# Nanobody variants against a stress-response A/B barrel protein

The target is the stress-response A/B barrel domain-containing protein from Rubrobacteraceae.

Target sequence: MKVGFQRREIHMVDHLVFFAVREDASPEEVRDLLDSIRNLKDEVPGTVDLSVGEDFSGRSGDYTHALFARFEDAAGLQTYMEHPAHLTVVGKLEATTSGRIVADYEF

Starting nanobody, numbered sequentially rather than by an antibody scheme: QLQLVESGGGLVQAGGSMRLSCAASGSILGLAFGWHRQAPGKQRELVAAIAGEITNLDDSVKGRFTISRDNTKNTVYLQMNSLKVEDTAVYYCARFGVVNFRLKTYWGQGTQVTVSS

Here is the predicted structure of the unmutated complex.
């Protein structure tokens, strides 16, 4: 038996998005957007966890909401970006928001 | 640059069916596509998307529309059944790409669909 098993690190990936909902977006449009985002967790394989909500701290500058998503690896993030359900969400974001900032990191 | 040309639109009576085609100038393998529509005075909206064999339909068209692809013809289709007057719009084919972790959209020219009562 060989001494020392070489550990292969599988790095999970977190995807963070801050977005600014426009003042003229209706409550119904925003609710539909948020529900569609939440559904991605179950619709996209490799999504470990996902949440989205309105900032309550007042420290997000012009951004009104934040999205957190966790993937098993970088391939999971790639699948998410290209998934038809996510493409639908992107369309809703473009219709209801004025800007986004994104961070992706491994851990 | 991949070119996208929509065809198949026109006038149809409510309850009728129509198939839209999006012909690409080259291979569509590995690419994601969508059909968007824009009614007068409204924002353009995505109604259907496809990547590989996976599809997604907006709730407003579920059960009535189907998106599909034929990789040998480099063509993406939107089958529209049980058409309603509110489906009247210019329909656009779009290709999606991820460039530097940003989603980029490449548009066709659009085809008019008019549903009469």
């Amino acid at each position: 038996m060989k001494v020392g098993f070489q550990r292969r690190e599988i790095h999970m990936v977190d995807h963070l998005v801050f977005f600014a909902v426009r003042e003229d977006a209706s409550p119904e449009e925003v609710r539909d957007l948020l529900d569609s985002i939440r559904n991605l967790k179950d619709e996209v394989p490799g999504t470990v966890d996902l949440s989205v909500g309105e900032d309550f701290s007042g420290r997000s500058g012009d951004y009104t909401h934040a999205l957190f998503a966790r993937f098993e690896d970088a391939a999971g993030l790639q699948t998410y970006m290209e998934h038809p359900a996510h493409l639908t969400v992107v369309g809703k974001l473009e219709a209801t928001t004025s800007g986004r900032i994104v961070a992706d990191y491994e851990f | 640059q991949l070119q996208l040309v929509e065809s198949g639109g026109g006038l149809v009576q409510a309850g009728g069916s129509m198939r839209l085609s999006c012909a690409a100038s080259g291979s569509i393998l590995g690419l994601a596509f969508g059909w968007h529509r824009q009614a007068p005075g409204k924002q353009r909206e995505l109604v259907a998307a496809i990547a590989g064999e996976i599809t997604n339909l907006d709730d407003s068209v579920k059960g009535r529309f189907t998106i599909s692809r034929d990789n040998t013809k480099n063509t993406v289709y939107l089958q529209m059944n049980s058409l309603k007057v509110e489906d009247t719009a210019v329909y656009y084919c779009a290709r999606f790409g991820v460039v530097n972790f940003r989603l980029k959209t490449y548009w066709g020219q659009g085809t008019q669909v008019t549903v009469s009562s």

All structures and changes in binding described here are computed predictions, not measurements.

## 1. p.Lys104Tyr

The CDR3 mutation p.Lys104Tyr is predicted to strengthen binding. It trades a flexible, positively charged side chain for an aromatic one. Neither residue keeps a steady contact with the target, so the contacts do not explain the gain. This variant becomes the current lead.

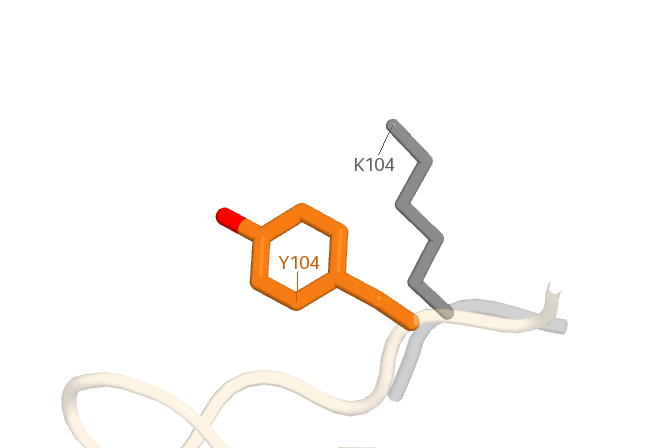
Close-up of p.Lys104Tyr, with the old side chain gray and the new one orange; target residues, blue in close-ups, are too distant to appear here. In every panel, a dashed line is a polar contact in that particular model; a bond that most other predictions lack is treated as absent in the text.

## 2. p.Phe101Val

With p.Phe101Val in CDR3, the nanobody is expected to be a weaker binder. In the current lead, Phe101 lies against the target's helical residues Ala74, Leu77 and Gln78, whereas valine reaches only Leu77. Valine is still hydrophobic but is probably too short to cover this patch. Phe101 stays.

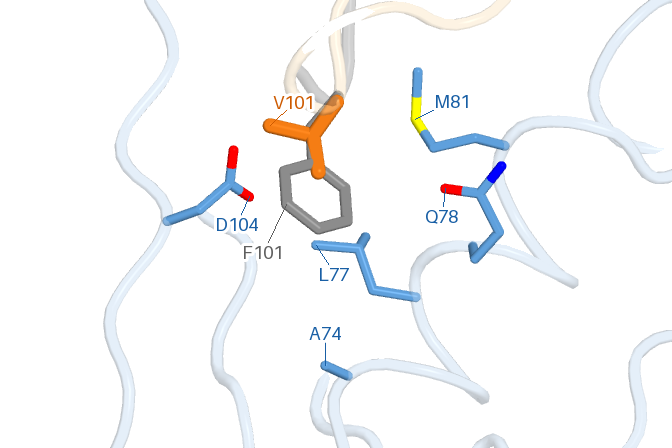
The p.Phe101Val site with target Ala74, Leu77, Gln78 and Met81.

## 3. p.Ile50Tyr

In CDR2, p.Ile50Tyr is predicted to impair binding. Both isoleucine and tyrosine only graze target Pro84, so direct contacts offer little explanation. The bulkier ring might disturb the nanobody's own packing. The mutation is not kept.

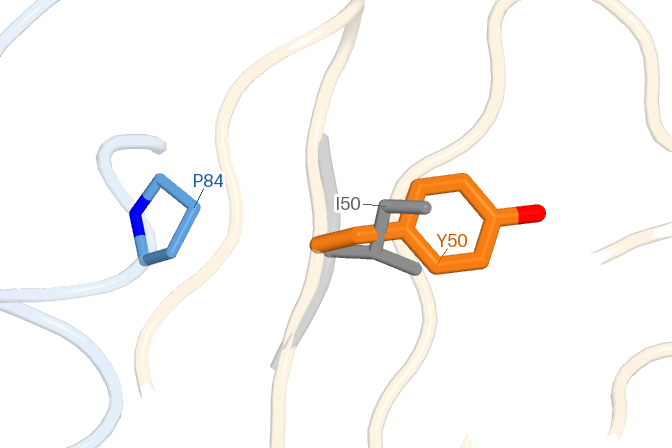
The p.Ile50Tyr site beside target Pro84.

## 4. p.Leu103Asp

The CDR3 mutation p.Leu103Asp is predicted to be severely damaging. Leu103 rests on target Leu87 and Val90, a hydrophobic patch on a helix, and with aspartate the nanobody cannot be placed reliably on the target. Burying a carboxylate against these side chains would probably strip it of water with nothing in return. Leu103 is retained.

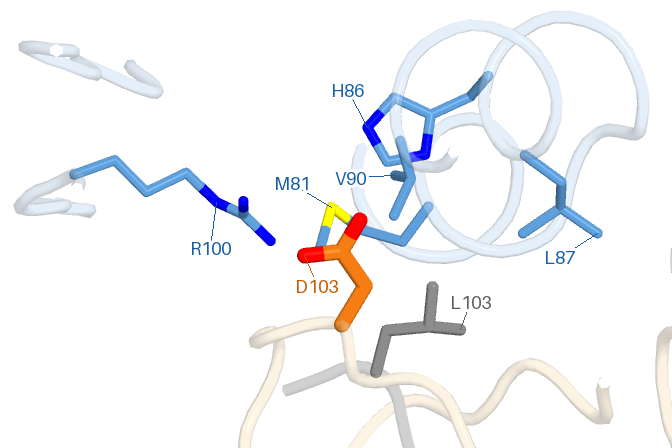
The p.Leu103Asp site with target Met81, His86, Leu87, Val90 and Arg100.

## 5. p.Ile54Gln + p.Leu103Glu

Combining p.Ile54Gln in CDR2 with p.Leu103Glu in CDR3 makes the nanobody far less likely to bind, by the model. In the current lead, Ile54 sits against target Pro84, and Leu103 against target Leu87 and Val90. The variant makes both positions polar, yields no dependable complex and is dropped. A second acid at 103 fits the idea that this patch disfavors negative charge, though glutamine may share the blame.

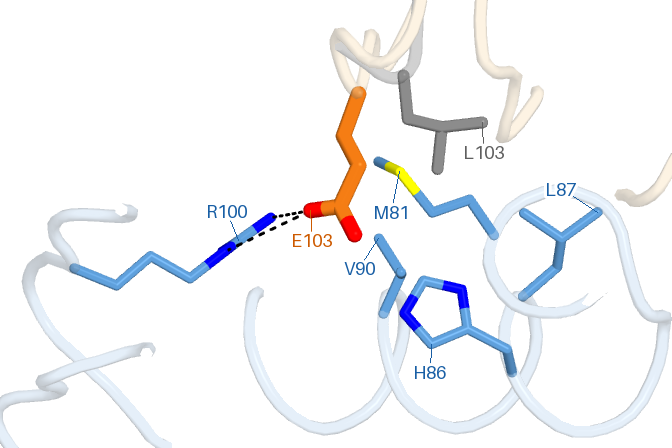
The p.Leu103Glu site with target Met81, His86, Leu87, Val90 and Arg100.

## 6. p.Ala49Gly

Removing one methyl group from CDR2, through p.Ala49Gly, is predicted to weaken binding sharply. Ala49 nestles against target Pro84 and Leu87, while the glycine variant has no well-defined binding mode. Glycine may leave a gap, loosen the backbone, or both. Alanine stays.

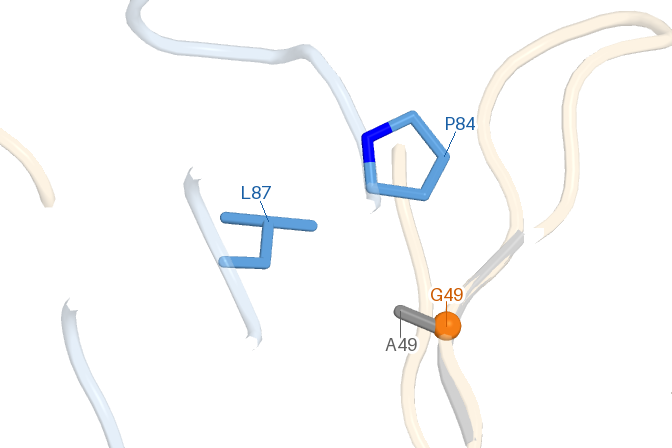
The p.Ala49Gly site with target Pro84 and Leu87.

## 7. p.Asn56Asp

The CDR2 mutation p.Asn56Asp is predicted to be tolerated, leaving binding about the same. Like asparagine, aspartate touches target Pro84 and Ala85 and hydrogen-bonds to Thr88. Its charge lies near that of target Glu43, but the preserved shape and hydrogen bond appear to matter more. The current lead is unchanged.

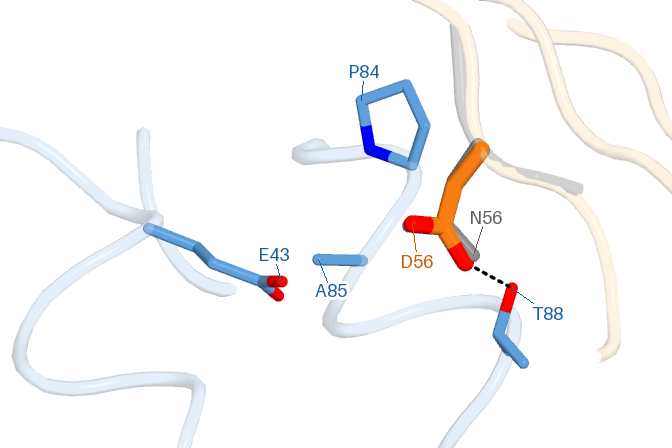
The p.Asn56Asp site with target Glu43, Pro84, Ala85 and Thr88.

## 8. p.Val98Lys + p.Phe101Leu

The CDR3 pair p.Val98Lys + p.Phe101Leu is expected to give a much weaker binder. Val98 normally meets target Gln78, Met81 and Glu82, while Phe101 covers target Ala74, Leu77 and Gln78. No reliable complex emerges for the variant, which is set aside. A long, charged lysine may fit poorly where valine sat, but its effect cannot be separated from the loss of the ring.

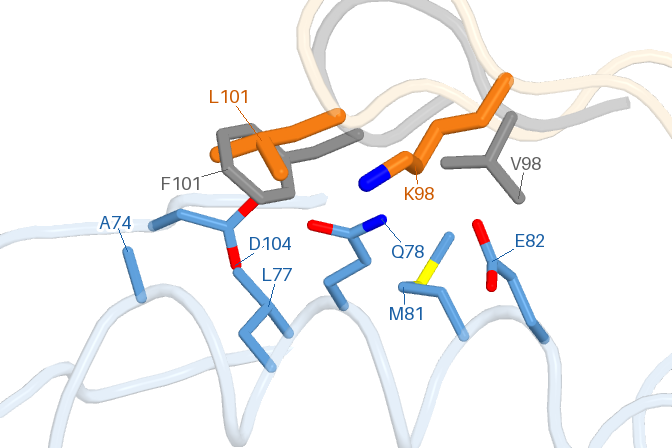
The p.Val98Lys + p.Phe101Leu sites with target Ala74, Leu77, Gln78, Met81 and Glu82.

## 9. p.Ala32Ile

In CDR1, p.Ala32Ile is predicted to improve binding. Alanine only brushes target Glu82 and Leu87, whereas isoleucine settles against Glu82. The larger side chain plausibly fills spare room, and even a glutamate offers nonpolar carbons to lean on. Ile32 joins Tyr104 in the current lead.

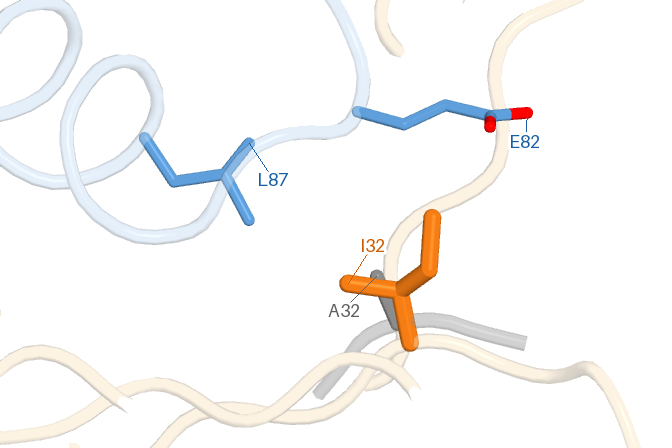
The p.Ala32Ile site with target Glu82 and Leu87.

## 10. p.Asn56Ile

By the model, the CDR2 variant p.Asn56Ile is far less likely to bind. Isoleucine still touches target Pro84 and Ala85, but its side chain cannot hydrogen-bond to Thr88. A salt bridge between nanobody Asp58 and target Lys92 also disappears. Since aspartate keeps the hydrogen bond and is tolerated, the polar group at 56 looks important. Asn56 remains.

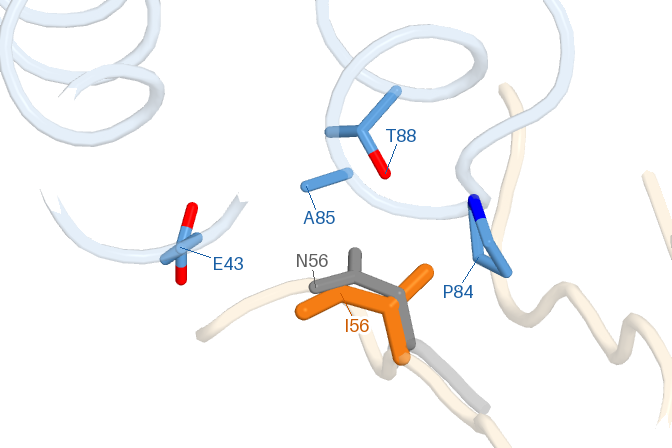
The p.Asn56Ile site with target Glu43, Pro84, Ala85 and Thr88.

## 11. p.Asn56Gly + p.Phe101Gly

Stripping a side chain from both CDR2 and CDR3, in p.Asn56Gly + p.Phe101Gly, is predicted to impair binding greatly. Gly56 loses the hydrogen bond and merely skims target Pro84 and Thr88. Gly101 gives up target Leu77 and Gln78 for a glancing contact with Met81. Either loss, or the added flexibility, could contribute. Neither mutation is kept.

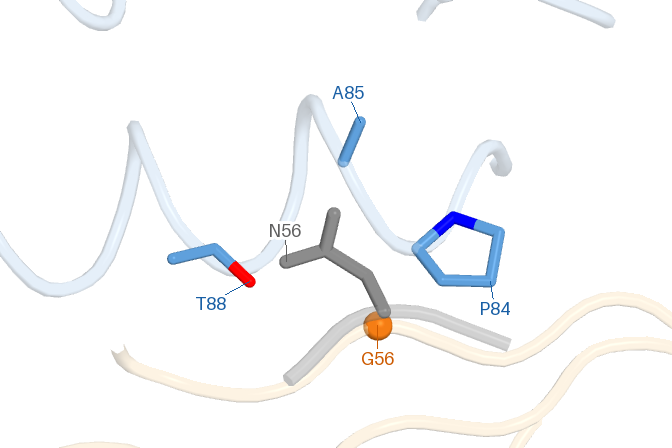
The p.Asn56Gly site with target Pro84, Ala85 and Thr88.

## 12. p.Phe101Leu

On its own, p.Phe101Leu is predicted to weaken binding. Phenylalanine spans target Leu77 and Gln78 in the current lead, but leucine holds only Leu77. As with valine, hydrophobicity alone seems insufficient at this CDR3 position, which suggests that the broad, flat ring matters. Phe101 stays.

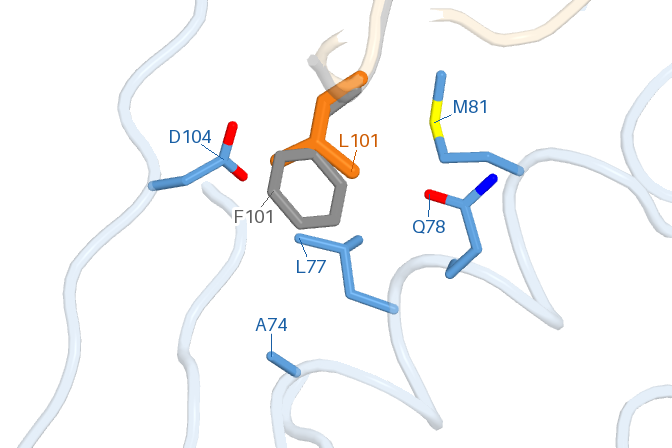
The p.Phe101Leu site with target Ala74, Leu77, Gln78 and Met81.

## 13. p.Ala49Val + p.Ile50Tyr

The adjacent CDR2 mutations p.Ala49Val + p.Ile50Tyr are predicted to be highly damaging. In the current lead, Ala49 fits against target Pro84 and Leu87 and Ile50 scarcely reaches Pro84; the variant cannot be positioned with confidence. Tyrosine alone costs less on an earlier lead, so valine may add crowding, although it is not tested separately. The pair is discarded.

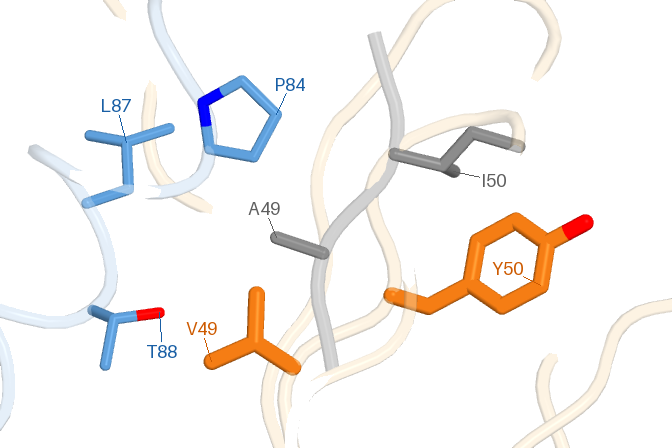
The p.Ala49Val + p.Ile50Tyr sites with target Pro84, Leu87 and Thr88.

## 14. p.Ile54Glu + p.Asn56Asp

With p.Ile54Glu + p.Asn56Asp in CDR2, the nanobody is expected to be a weaker binder. Glu54 keeps isoleucine's contact with target Pro84 but loses His83. Asp56 preserves asparagine's contacts, again close to the like charge of target Glu43. Because Asp56 alone is tolerated on an earlier lead, suspicion falls on Glu54 or on the combined negative charge. The current lead stands.

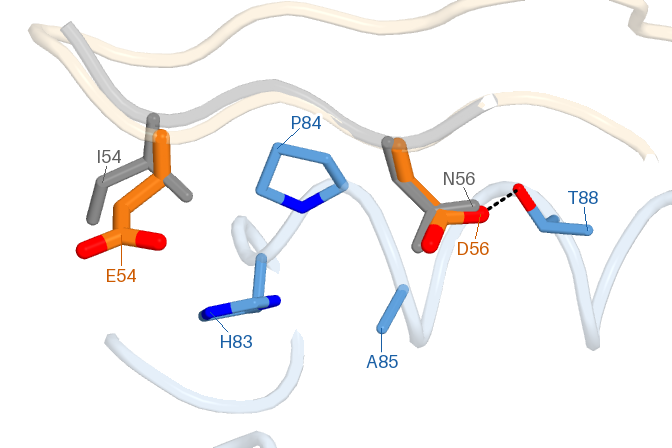
The p.Ile54Glu + p.Asn56Asp sites with target His83, Pro84, Ala85 and Thr88.

## 15. p.Asp58Pro + p.Phe96Trp

Together, p.Asp58Pro in CDR2 and p.Phe96Trp in CDR3 are predicted to weaken binding severely. Beforehand, Asp58 forms a salt bridge with target Lys92 and Phe96 leans on target Leu87; afterward, the bound arrangement is uncertain. Proline could distort the backbone and tryptophan could overfill the space, but the effects are not separated. Neither is carried forward.

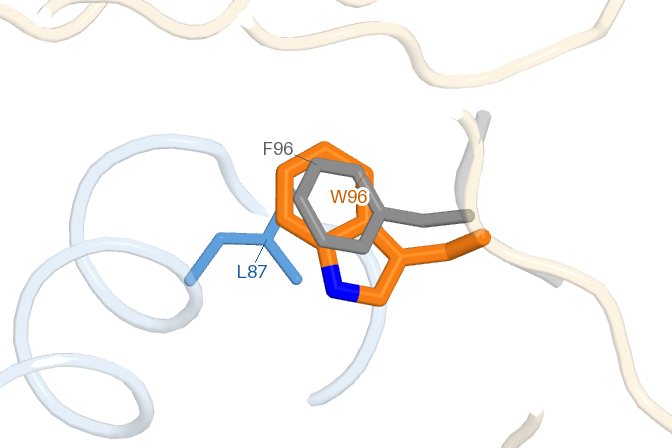
The p.Phe96Trp site with target Leu87, the variant overlaid on the earlier design's pose.

## 16. p.Asp58Glu

Lengthening an acidic CDR2 side chain, through p.Asp58Glu, is predicted to leave binding essentially unchanged. Glutamate loses the salt bridge to target Lys92 and finds no steady partner, while nanobody Val98 gains a backbone hydrogen bond to target Gln78. Either the salt bridge contributes little or the new bond offsets its loss. The current lead keeps Asp58.

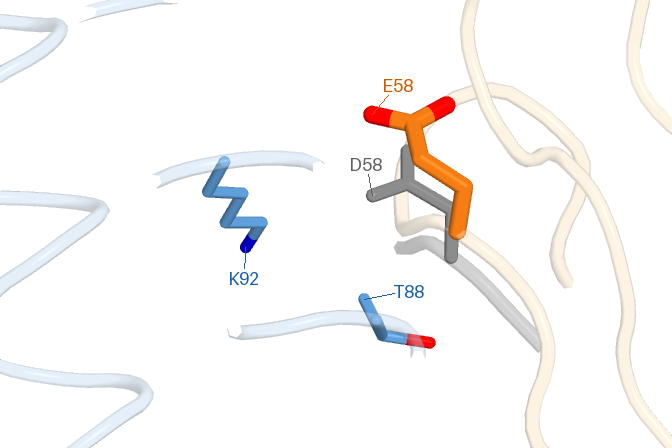
The p.Asp58Glu site with target Thr88 and Lys92.

## 17. p.Leu57Tyr + p.Gly97Ala

The pairing of p.Leu57Tyr in CDR2 with p.Gly97Ala in CDR3 is predicted to strengthen binding greatly. Neither position steadily contacts the target, before or after. Elsewhere, nanobody Val98 gains the backbone hydrogen bond to target Gln78, and nanobody Asp58 loses its salt bridge to target Lys92.

The same exchange brings no gain with p.Asp58Glu, so the contacts do not account for this result. Alanine may stiffen CDR3, or tyrosine may support CDR2, but neither can be credited alone. Both enter the current lead.

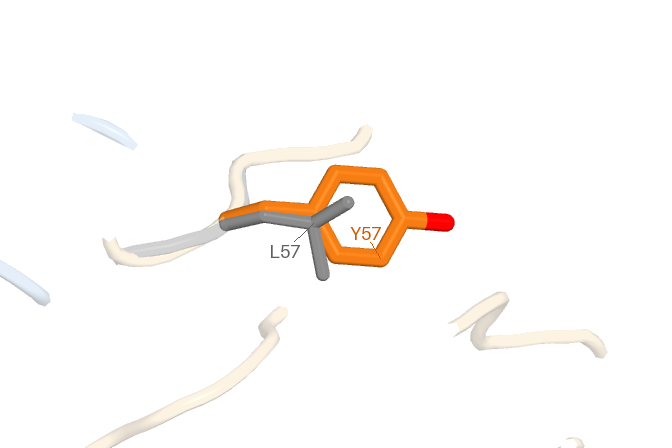
The p.Leu57Tyr site, with no target residue near enough to draw.

## 18. p.Ile54Leu + p.Phe101Arg

The variant with p.Ile54Leu in CDR2 and p.Phe101Arg in CDR3 is less likely to bind, by the model. Leu54 retains the contacts with target His83 and Pro84. Phe101 now covers target Leu77, Gln78 and Met81, of which arginine keeps only Leu77. The lost ring is the likelier cause, in line with the other mutations at 101, though leucine may contribute. Neither mutation is adopted.

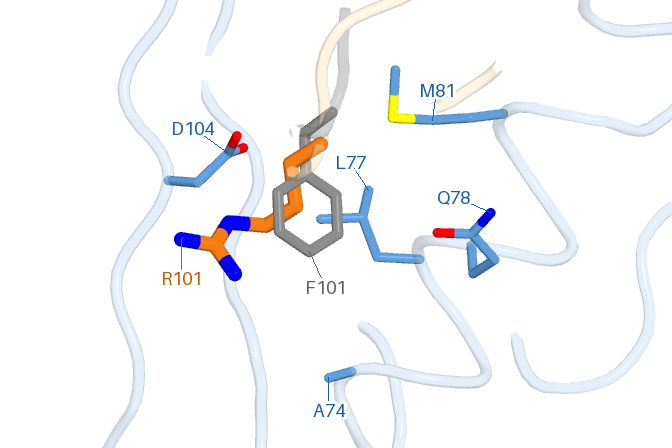
The p.Phe101Arg site with target Ala74, Leu77, Gln78 and Met81.

## What this target wants from a binder

The best design overall is variant 17, which carries p.Ala32Ile + p.Leu57Tyr + p.Gly97Ala + p.Lys104Tyr. It is expected to be a much stronger binder than the starting nanobody, and its interface is modelled with confidence.

Final sequence: QLQLVESGGGLVQAGGSMRLSCAASGSILGLIFGWHRQAPGKQRELVAAIAGEITNYDDSVKGRFTISRDNTKNTVYLQMNSLKVEDTAVYYCARFAVVNFRLYTYWGQGTQVTVSS

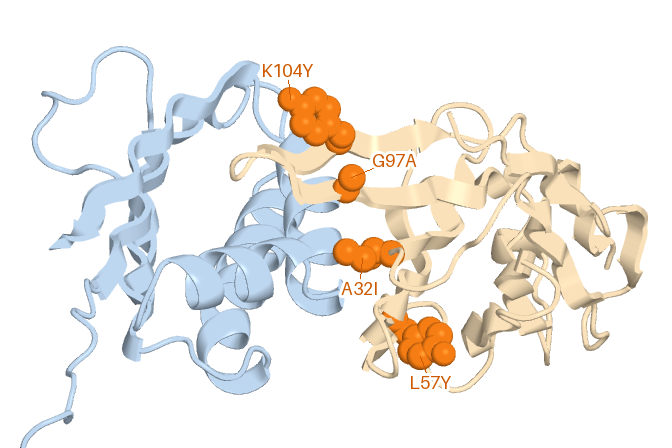
The whole final complex, with the target pale blue, the nanobody pale orange and the side chains that differ from the start as orange spheres.

The predictions favor a largely hydrophobic surface fitted to the target's helical stretch from Leu77 to Val90. In CDR3, that means an aromatic Phe101 over target Leu77, Gln78 and Met81, and a nonpolar Leu103 on target Leu87 and Val90. Compact Val98 meets target Gln78, Met81 and Glu82, and Phe96 meets target Leu87, though neither is varied alone. Framework Leu46, never mutated, covers target Leu87 and Thr88.

In the other loops, the favored residues are a small Ala49 against target Pro84, where the untested Ala51 also rests, a nonpolar Ile54 on target His83 and Pro84, and isoleucine rather than alanine at 32, against target Glu82. Position 56 is the polar exception, where asparagine or aspartate can hydrogen-bond to target Thr88. Nanobody Tyr104 and the Tyr57 and Ala97 pair are also favored despite making no steady contact, while the salt bridge to target Lys92 appears dispensable.

The predictions argue against acids at nanobody position 103, losing the ring at 101, glycine at 49, tyrosine at 50 and giving up the hydrogen bond at 56. With less certainty, since they occur only in pairs, they also disfavor extra bulk at 49 or 96, polar residues at 54, proline at 58 and lysine at 98.